The starting design was a 65-residue helical minibinder, modelled against a bacterial GIY-YIG domain-containing protein with its first and third helices facing the target.

Target sequence: MRTPVDYMYVYILASDIGVLYIGVTNNLYDRVVQHRMKLNRGFTTEKQCTKLVYFEIHDTPGEAIEREKQIKGWRREKKKRLIGSLNPPWIDLTLFLPRSDEDLDV

Starting binder sequence: QNSLNEKIQELLPELIRIIQNGKSRKEKEKLLKAMEELYNKSVDNEAIQEMLKIYIKILKKAIKQ

Structure prediction before any mutation:
Amino acid sequence: MRTPVDYMYVYILASDIGVLYIGVTNNLYDRVVQHRMKLNRGFTTEKQCTKLVYFEIHDTPGEAIEREKQIKGWRREKKKRLIGSLNPPWIDLTLFLPRSDEDLDV
Amino acid sequence: QNSLNEKIQELLPELIRIIQNGKSRKEKEKLLKAMEELYNKSVDNEAIQEMLKIYIKILKKAIKQ
Repeated sequence: MRTPVDYMYVYILASDIGVLYIGVTNNLYDRVVQHRMKLNRGFTTEKQCTKLVYFEIHDTPGEAIEREKQIKGWRREKKKRLIGSLNPPWIDLTLFLPRSDEDLDV
Repeated sequence: QNSLNEKIQELLPELIRIIQNGKSRKEKEKLLKAMEELYNKSVDNEAIQEMLKIYIKILKKAIKQ
């Protein structure tokens, strides 16, 4: 049987001004929280990529790593088209993620 | 083969639209029924069931409004 931790996630974060960050992880919720915790270090928040605007799931680390590499090589407009295929309004998708702490309000 | 990603790509756009108040109560209830049926049919796939529990909870909350 497979649980969410047996999958790899390829994801895209966006800043307030539309800067994009592409990453891969086996625990997407925790990774997003880590990105957000850096917000309070005096950096300009408009360039910090903390909003989860896209994710996809892969069976193996190899597949996820190759997909991440592919997406990173795309021009910005192609990345935006991928985001729009799942999330046209670019809302924060964090509320749709499994998490280890189920005590938090959803 | 990755049925989890396929389910997410199918269901999540509709759920996003519901959060944006883009669907009627009848459409919300139809989606909820489909998710609950999929949940019951996915007993041997804990990853699918876990994601569906999250989506069902969100959708039930949206219906109560």

Helix 1 began beside a target strand, where binder N5 hydrogen-bonded to the backbone of target I57. Further along, binder L12, L15, I16 and I19 lay over a largely hydrophobic surface that included target F55, L86, I91, L93 and F96. Helix 3 ran from the target's N-terminal segment to its L95, F96 and P98. All structures and binding effects described here were computed, and none was measured. Each mutant was made from the best design so far, called the incumbent, and compared with it.

The I16Y/Q20K mutant showed greatly reduced predicted binding. In helix 1, I16 had nestled among target N87, P89, I91, L93 and F96, while Q20 rested on target P89. The mutant could not be placed reliably, so its new contacts were unknown. A tyrosine may have been too large for the space that isoleucine filled, although the lysine could also have contributed.

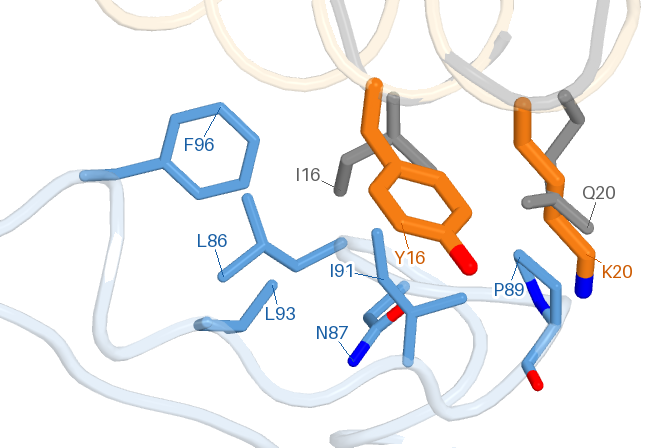
I16Y and Q20K laid onto the incumbent's pose near target P89, I91, L93 and F96, with old side chains gray, new ones orange and target residues blue. Throughout, dashed lines are the polar contacts of just the one model drawn; the text counts only contacts that most of the models share.

The A47W mutant was expected to bind far more weakly than the incumbent. A47, near the start of helix 3, had made a backbone hydrogen bond with target R2 and touched target T3, P4 and Y7. Tryptophan kept Y7 and reached target P98 but gave up the rest, and binder E46 and E50 also lost their hold on the target's N-terminus. The bulky ring probably prevented the close approach that alanine allowed.

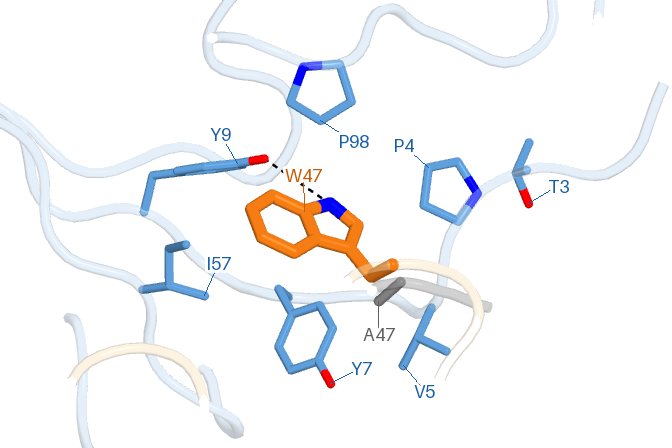
A47W among target T3, P4, Y7 and P98.

Computed affinity following N2S/M51S turned out much lower. Binder N2, in the opening loop, had hydrogen-bonded to target D59, and M51 in helix 3 had leaned on target P98. No dependable binding mode emerged for the mutant. Serine offers less reach than asparagine and much less nonpolar surface than methionine, so either substitution could have been responsible.

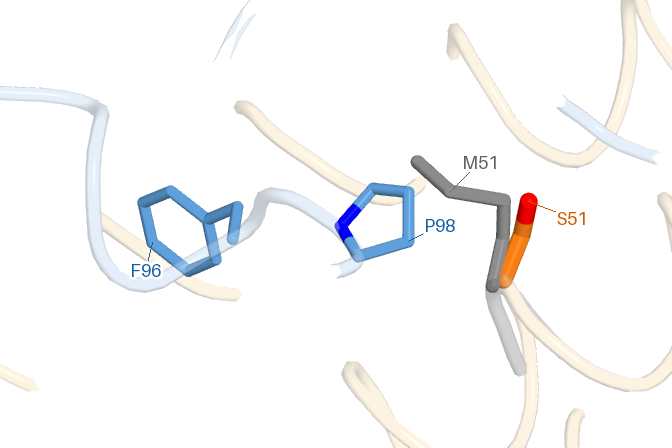
M51S laid onto the incumbent's pose beside target F96 and P98.

The N5M mutant was predicted to bind far less tightly than the incumbent. N5 had lain against target E56 and I57 and hydrogen-bonded to the I57 backbone. Methionine touched target Y7 and I57 without that bond, and the binder shifted: its L4 left target Y7 and I57, its I8 left target F55, and its M51 moved onto F55 and I57. This suggested that the asparagine's bond helped hold helix 1 in register along the strand.

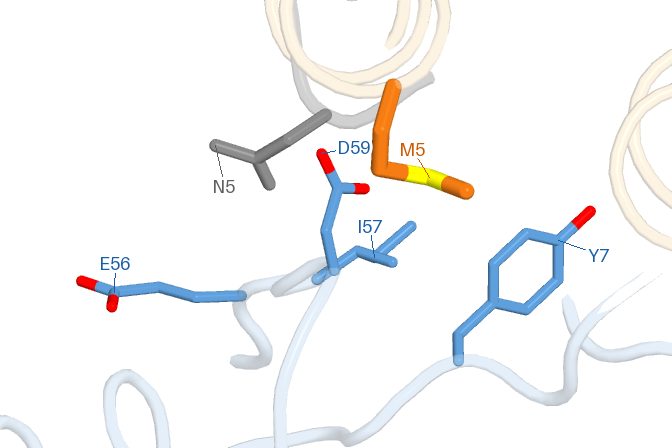
N5M with target Y7, E56, I57 and D59.

The Q1M/P13A/N45H mutant showed improved binding in the model and became the incumbent, carrying all three substitutions forward. Binder N45, in the loop before helix 3, had lacked a steady partner, whereas histidine lay against target Y7 and hydrogen-bonded to it. Binder M1 engaged target D59, which Q1 had only grazed, partly through a backbone hydrogen bond. A13 kept proline's contact with target L86 and may have made helix 1 more regular. Elsewhere, binder Q9 gained a bond to target Y54 and binder I48 met target Y7 and I57, while binder L4 and I8 lost contacts. No single substitution could be given the credit.

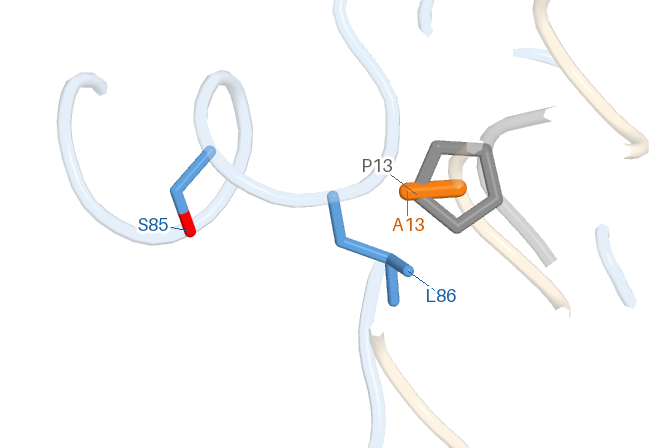
P13A next to target S85 and L86.

The I16T mutant was expected to show far weaker binding than the incumbent. The isoleucine's contacts around target I91, L93 and F96 gave way to a complex too uncertain to interpret. Threonine branches in the same way but is smaller and carries a hydroxyl, so this lone substitution suggested that the site needed a full nonpolar side chain.

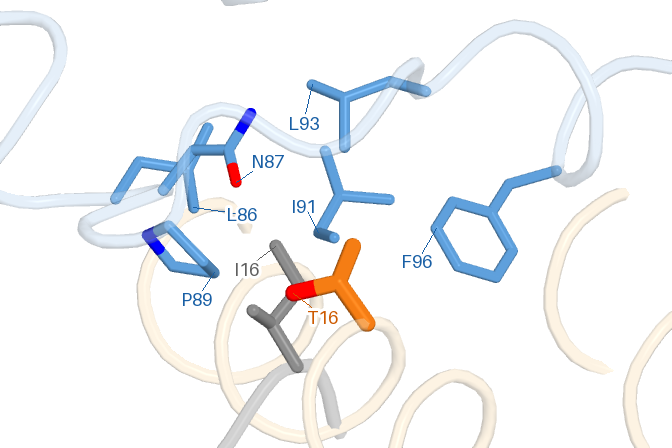
I16T facing target N87, P89, I91, L93 and F96.

Predicted affinity following L4I/L12N/I54Q turned out much lower. Binder L12 had bridged target F55, L86 and F96, but asparagine reached only L86. In helix 3, Q54 retained the contacts with target F96, L97 and P98 and added a hydrogen bond to the target L95 backbone. Binder position 4 hardly took part before or after. Binder Q9 also lost its bond to the target F55 backbone, and binder I48 left target Y7. Placing a polar amide beside the two phenylalanines at position 12 was a plausible cause, though it was not isolated.

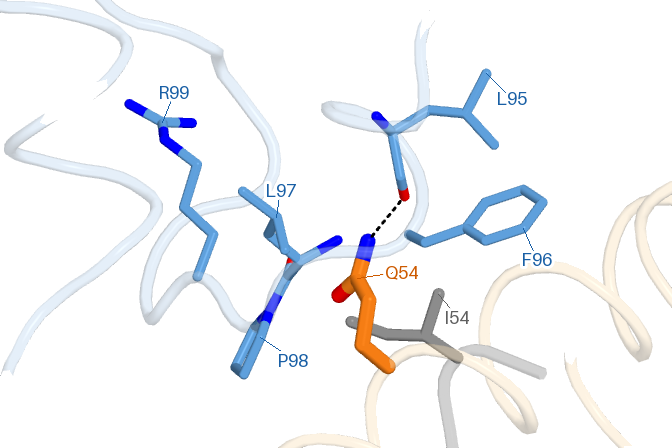
I54Q beside target L95, F96, L97 and P98.

As modelled, the A13S/I16R mutant bound far less tightly than the incumbent. A13 had touched target L86 and I16 had occupied the neighbouring hydrophobic patch, but no trustworthy arrangement was found for their replacements. Burying a long, charged arginine there was probably costly, and serine is also less favorable in a helix than alanine.

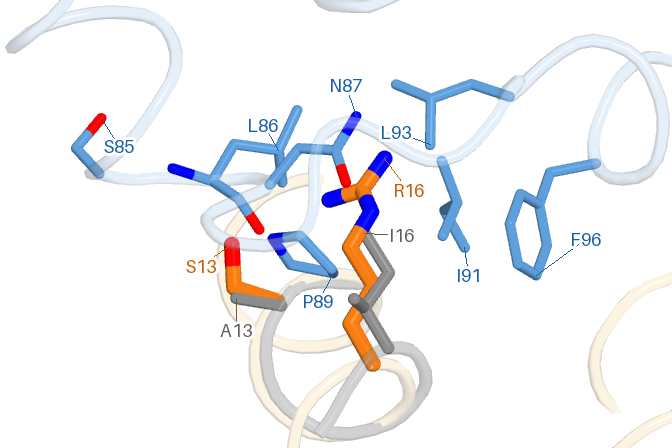
I16R and A13S laid onto the incumbent's pose near target L86, P89, I91, L93 and F96.

The N5P/I16Q mutant showed sharply reduced computed binding, and its position on the target was unresolved. Proline lacks the amide through which N5 had bonded to the target I57 backbone, and glutamine brought a polar group to the patch around target I91, L93 and F96. Either change to helix 1 might have explained the loss.

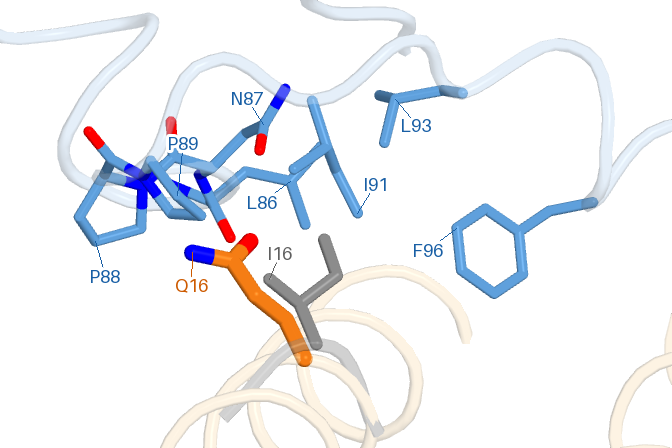
I16Q laid onto the incumbent's pose among target N87, P89, I91, L93 and F96.

The L12F mutant was expected to bind much more weakly than the incumbent. Leucine had fitted between target F55, L86 and F96, whereas the phenylalanine version found no convincing fit. Although aromatic rings often pair well, the space between these target residues may have been too tight for another one.

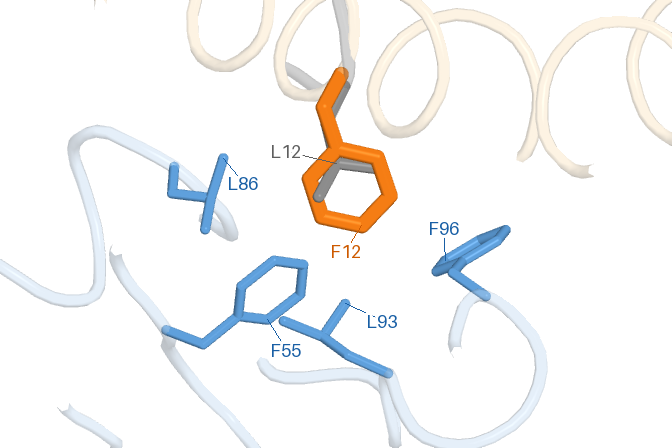
L12F with target F55, L86, L93 and F96.

Modelled affinity following L12M turned out far lower. Methionine touched target F55, L86 and F96 just as leucine had, so the contacts did not explain the result. One possibility was that leucine's compact, branched shape suited the site better than a flexible, unbranched chain.

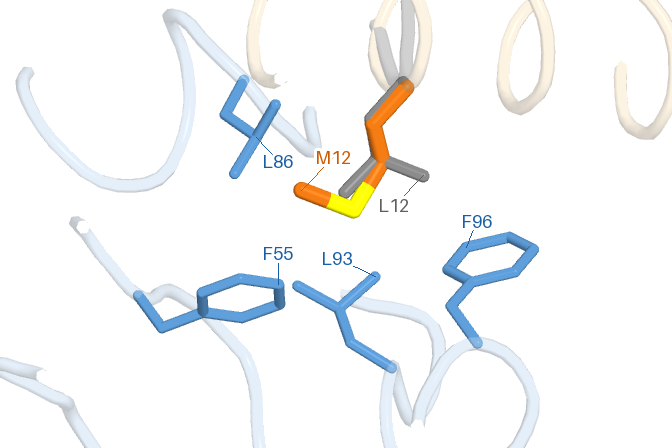
L12M amid target F55, L86, L93 and F96.

The Q20M mutant was predicted to bind about as tightly as the incumbent and was not carried forward. Near the end of helix 1, methionine preserved glutamine's contact with target P89 and extended to target I91. The added nonpolar contact brought no evident benefit, perhaps because it lay at the rim of the interface.

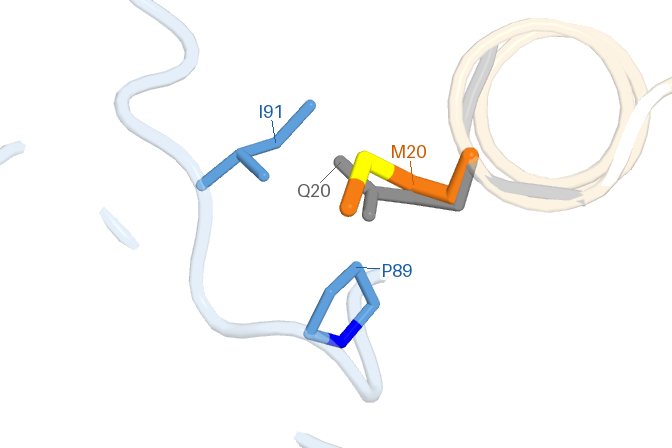
Q20M beside target P89 and I91.

The L12A/A47G/I54V mutant showed reduced predicted binding. Alanine at binder position 12 lost target F55 and F96 and only brushed L86. G47 scarcely reached target Y7, on which alanine had rested, and Y7 also lost its hydrogen bond with binder H45 and its contact with binder I48. V54 still met target F96, L97 and P98. The lost contacts therefore pointed toward the shortened side chains at positions 12 and 47.

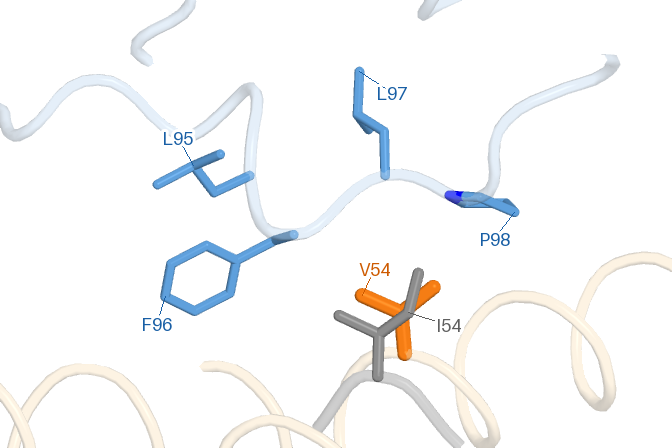
I54V near target L95, F96, L97 and P98.

The I54V mutant, with no accompanying substitution, was expected to show stronger binding than the incumbent and replaced it. Valine stayed against target F96 and P98 while letting go of L97. No new contact accounted for the gain, though a slightly smaller nonpolar group may have let helix 3 settle more comfortably. The result also supported the view that L12A, A47G or both had caused the preceding loss.

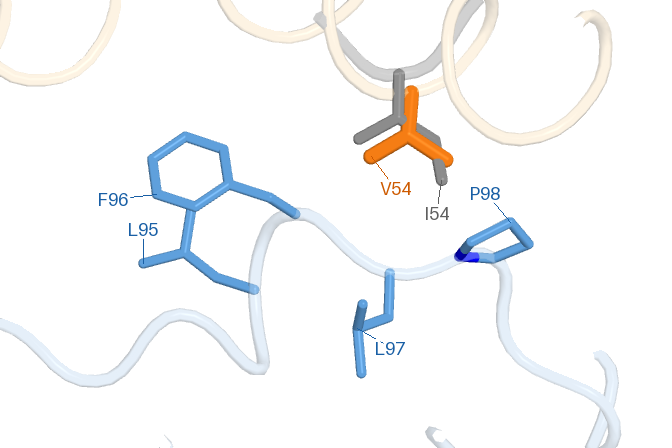
I54V alone, with target L95, F96, L97 and P98.

Computed affinity following N5P/Q9H/V54A turned out much lower. Proline touched target Y7 and I57 but lacked N5's bond to the I57 backbone. Histidine lay against target Y54 and L86 without the hydrogen bonds that binder Q9 had made to target Y54 and the F55 backbone. In helix 3, alanine only skimmed target F96 and P98, which valine had covered. Small rearrangements around binder I16 and M51 apparently could not offset these combined losses.

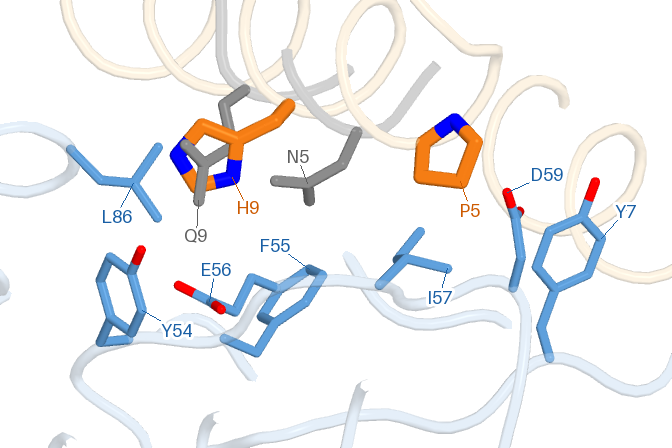
Q9H and N5P alongside target Y7, Y54, F55, I57 and L86.

The I8H/Y55Q mutant bound more tightly than the incumbent in the prediction, and both substitutions were kept. In helix 3, glutamine maintained tyrosine's contact with target F96 and added a hydrogen bond to that residue's backbone. In helix 1, I8 had rested on target I57, whereas histidine made only glancing contact with target F55 and I57. Binder N5 gained a bond to target D59, and binder A13 and I16 closed onto target L86, although N5 left target E56 and binder I48 left target Y7 and I57. The new backbone bond was an appealing explanation, but neither substitution was tested alone.

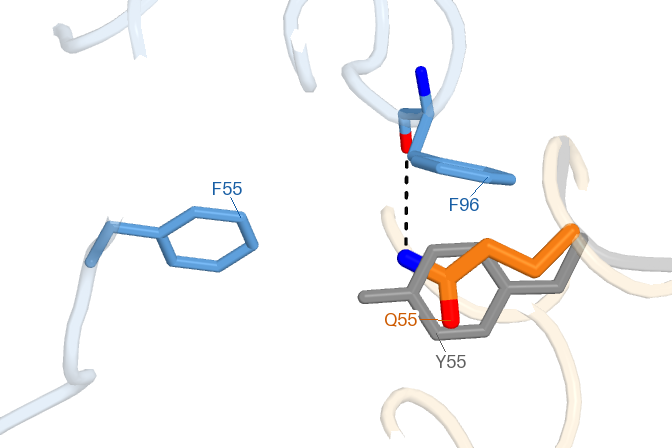
Binder Y55Q with target F55 and F96.

The N5S/Q9K/E50M mutant showed essentially unchanged predicted binding, so the incumbent stayed. Serine preserved the hydrogen bond to the target I57 backbone while dropping the one to target D59. Lysine still bonded to target Y54 and exchanged the target F55 backbone for S85. M50 touched target P98 as glutamate had. These polar positions in helix 1 seemed to tolerate replacements that could still hydrogen-bond to the strand, although offsetting effects were possible.

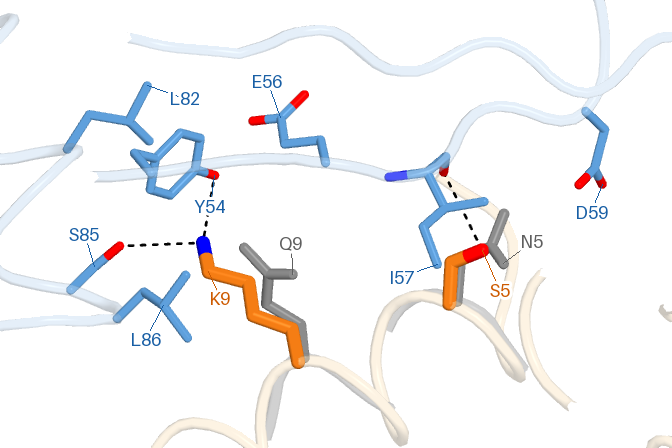
Q9K and N5S near target Y54, I57, D59, S85 and L86.

The N5F mutant was expected to show weaker binding than the incumbent. Phenylalanine spread across target I57, H58 and D59 but could not reproduce asparagine's hydrogen bonds. The nearby bonds from binder N2 to target D59 and from binder Q9 to target Y54 disappeared too. As with methionine, extra nonpolar surface appeared to be a poor exchange for a bond to the strand.

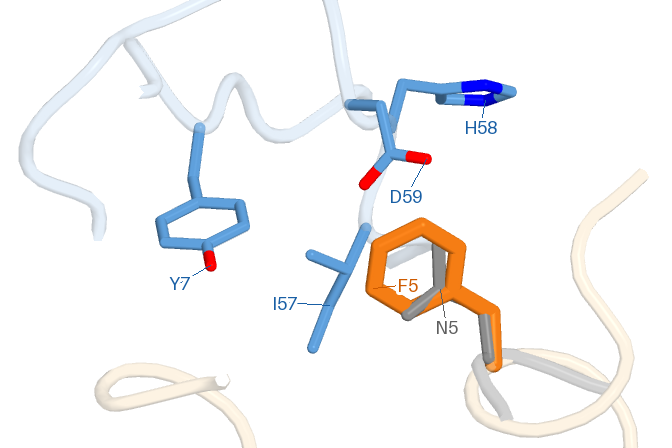
N5F against target Y7, I57, H58 and D59.

Predicted affinity following A13G/M51S/Q55L turned out lower. Glycine nearly lost alanine's contact with target L86. Binder M51 had spanned target Y9, F55, L97 and P98, whereas serine only grazed target I57 and P98. Leucine remained on target F96 without glutamine's backbone bond. Binder N2 also lost its bond to target D59, and N5 sat less closely on target I57. Each substitution removed something, so the blame could not be divided.

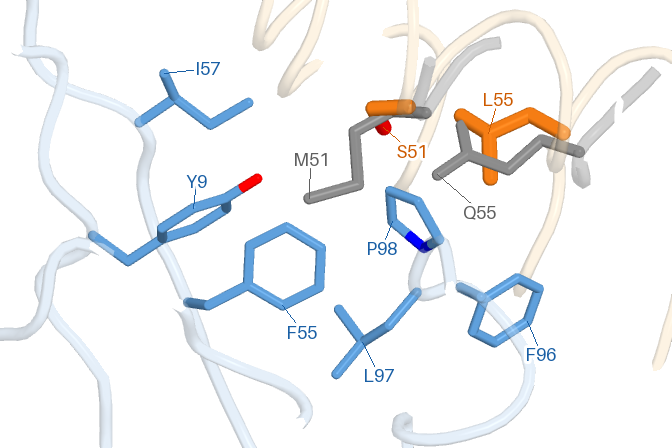
M51S and Q55L among target Y9, F55, F96, L97 and P98.

The best design overall was the incumbent carrying Q1M, I8H, P13A, N45H, I54V and Y55Q. It was predicted to bind far better than the starting design, and its interface was modelled with confidence.

Final binder sequence: MNSLNEKHQELLAELIRIIQNGKSRKEKEKLLKAMEELYNKSVDHEAIQEMLKVQIKILKKAIKQ

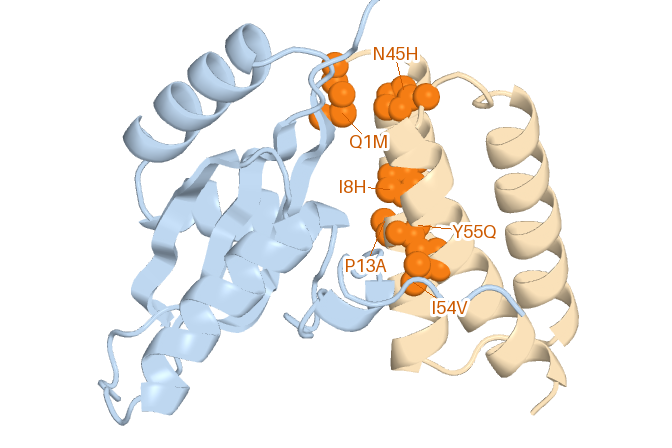
The whole final complex, with the target pale blue, the binder pale orange and the side chains that differ from the start as orange spheres.

Taken together, the predictions favored a binder that surrounded target F96 and covered the adjoining hydrophobic surface with closely fitting aliphatic side chains. On helix 1, that meant leucine at 12, between target F55, L86 and F96, and isoleucine at 16, against target P89, I91 and L93, supported by L15 and I19. On helix 3, it meant methionine at 51, valine at 54 and isoleucine at 58 along target L95 to P98. Valine at 54 was the only improvement traced to a single substitution.

Around that core, the predictions favored hydrogen-bonding side chains: a small polar one at binder position 5 for the target I57 backbone, and a longer one at 9 for target Y54. Glutamine at 55 for the target F96 backbone, histidine at 45 beside target Y7 and alanine at 13 were favored as parts of combinations. The changes to avoid were replacing binder L12 or I16, even with residues of similar size or shape, putting a nonpolar residue at 5 and crowding 47 with a large ring. Evidence from combined substitutions also argued against shrinking 51 to serine or 54 to alanine.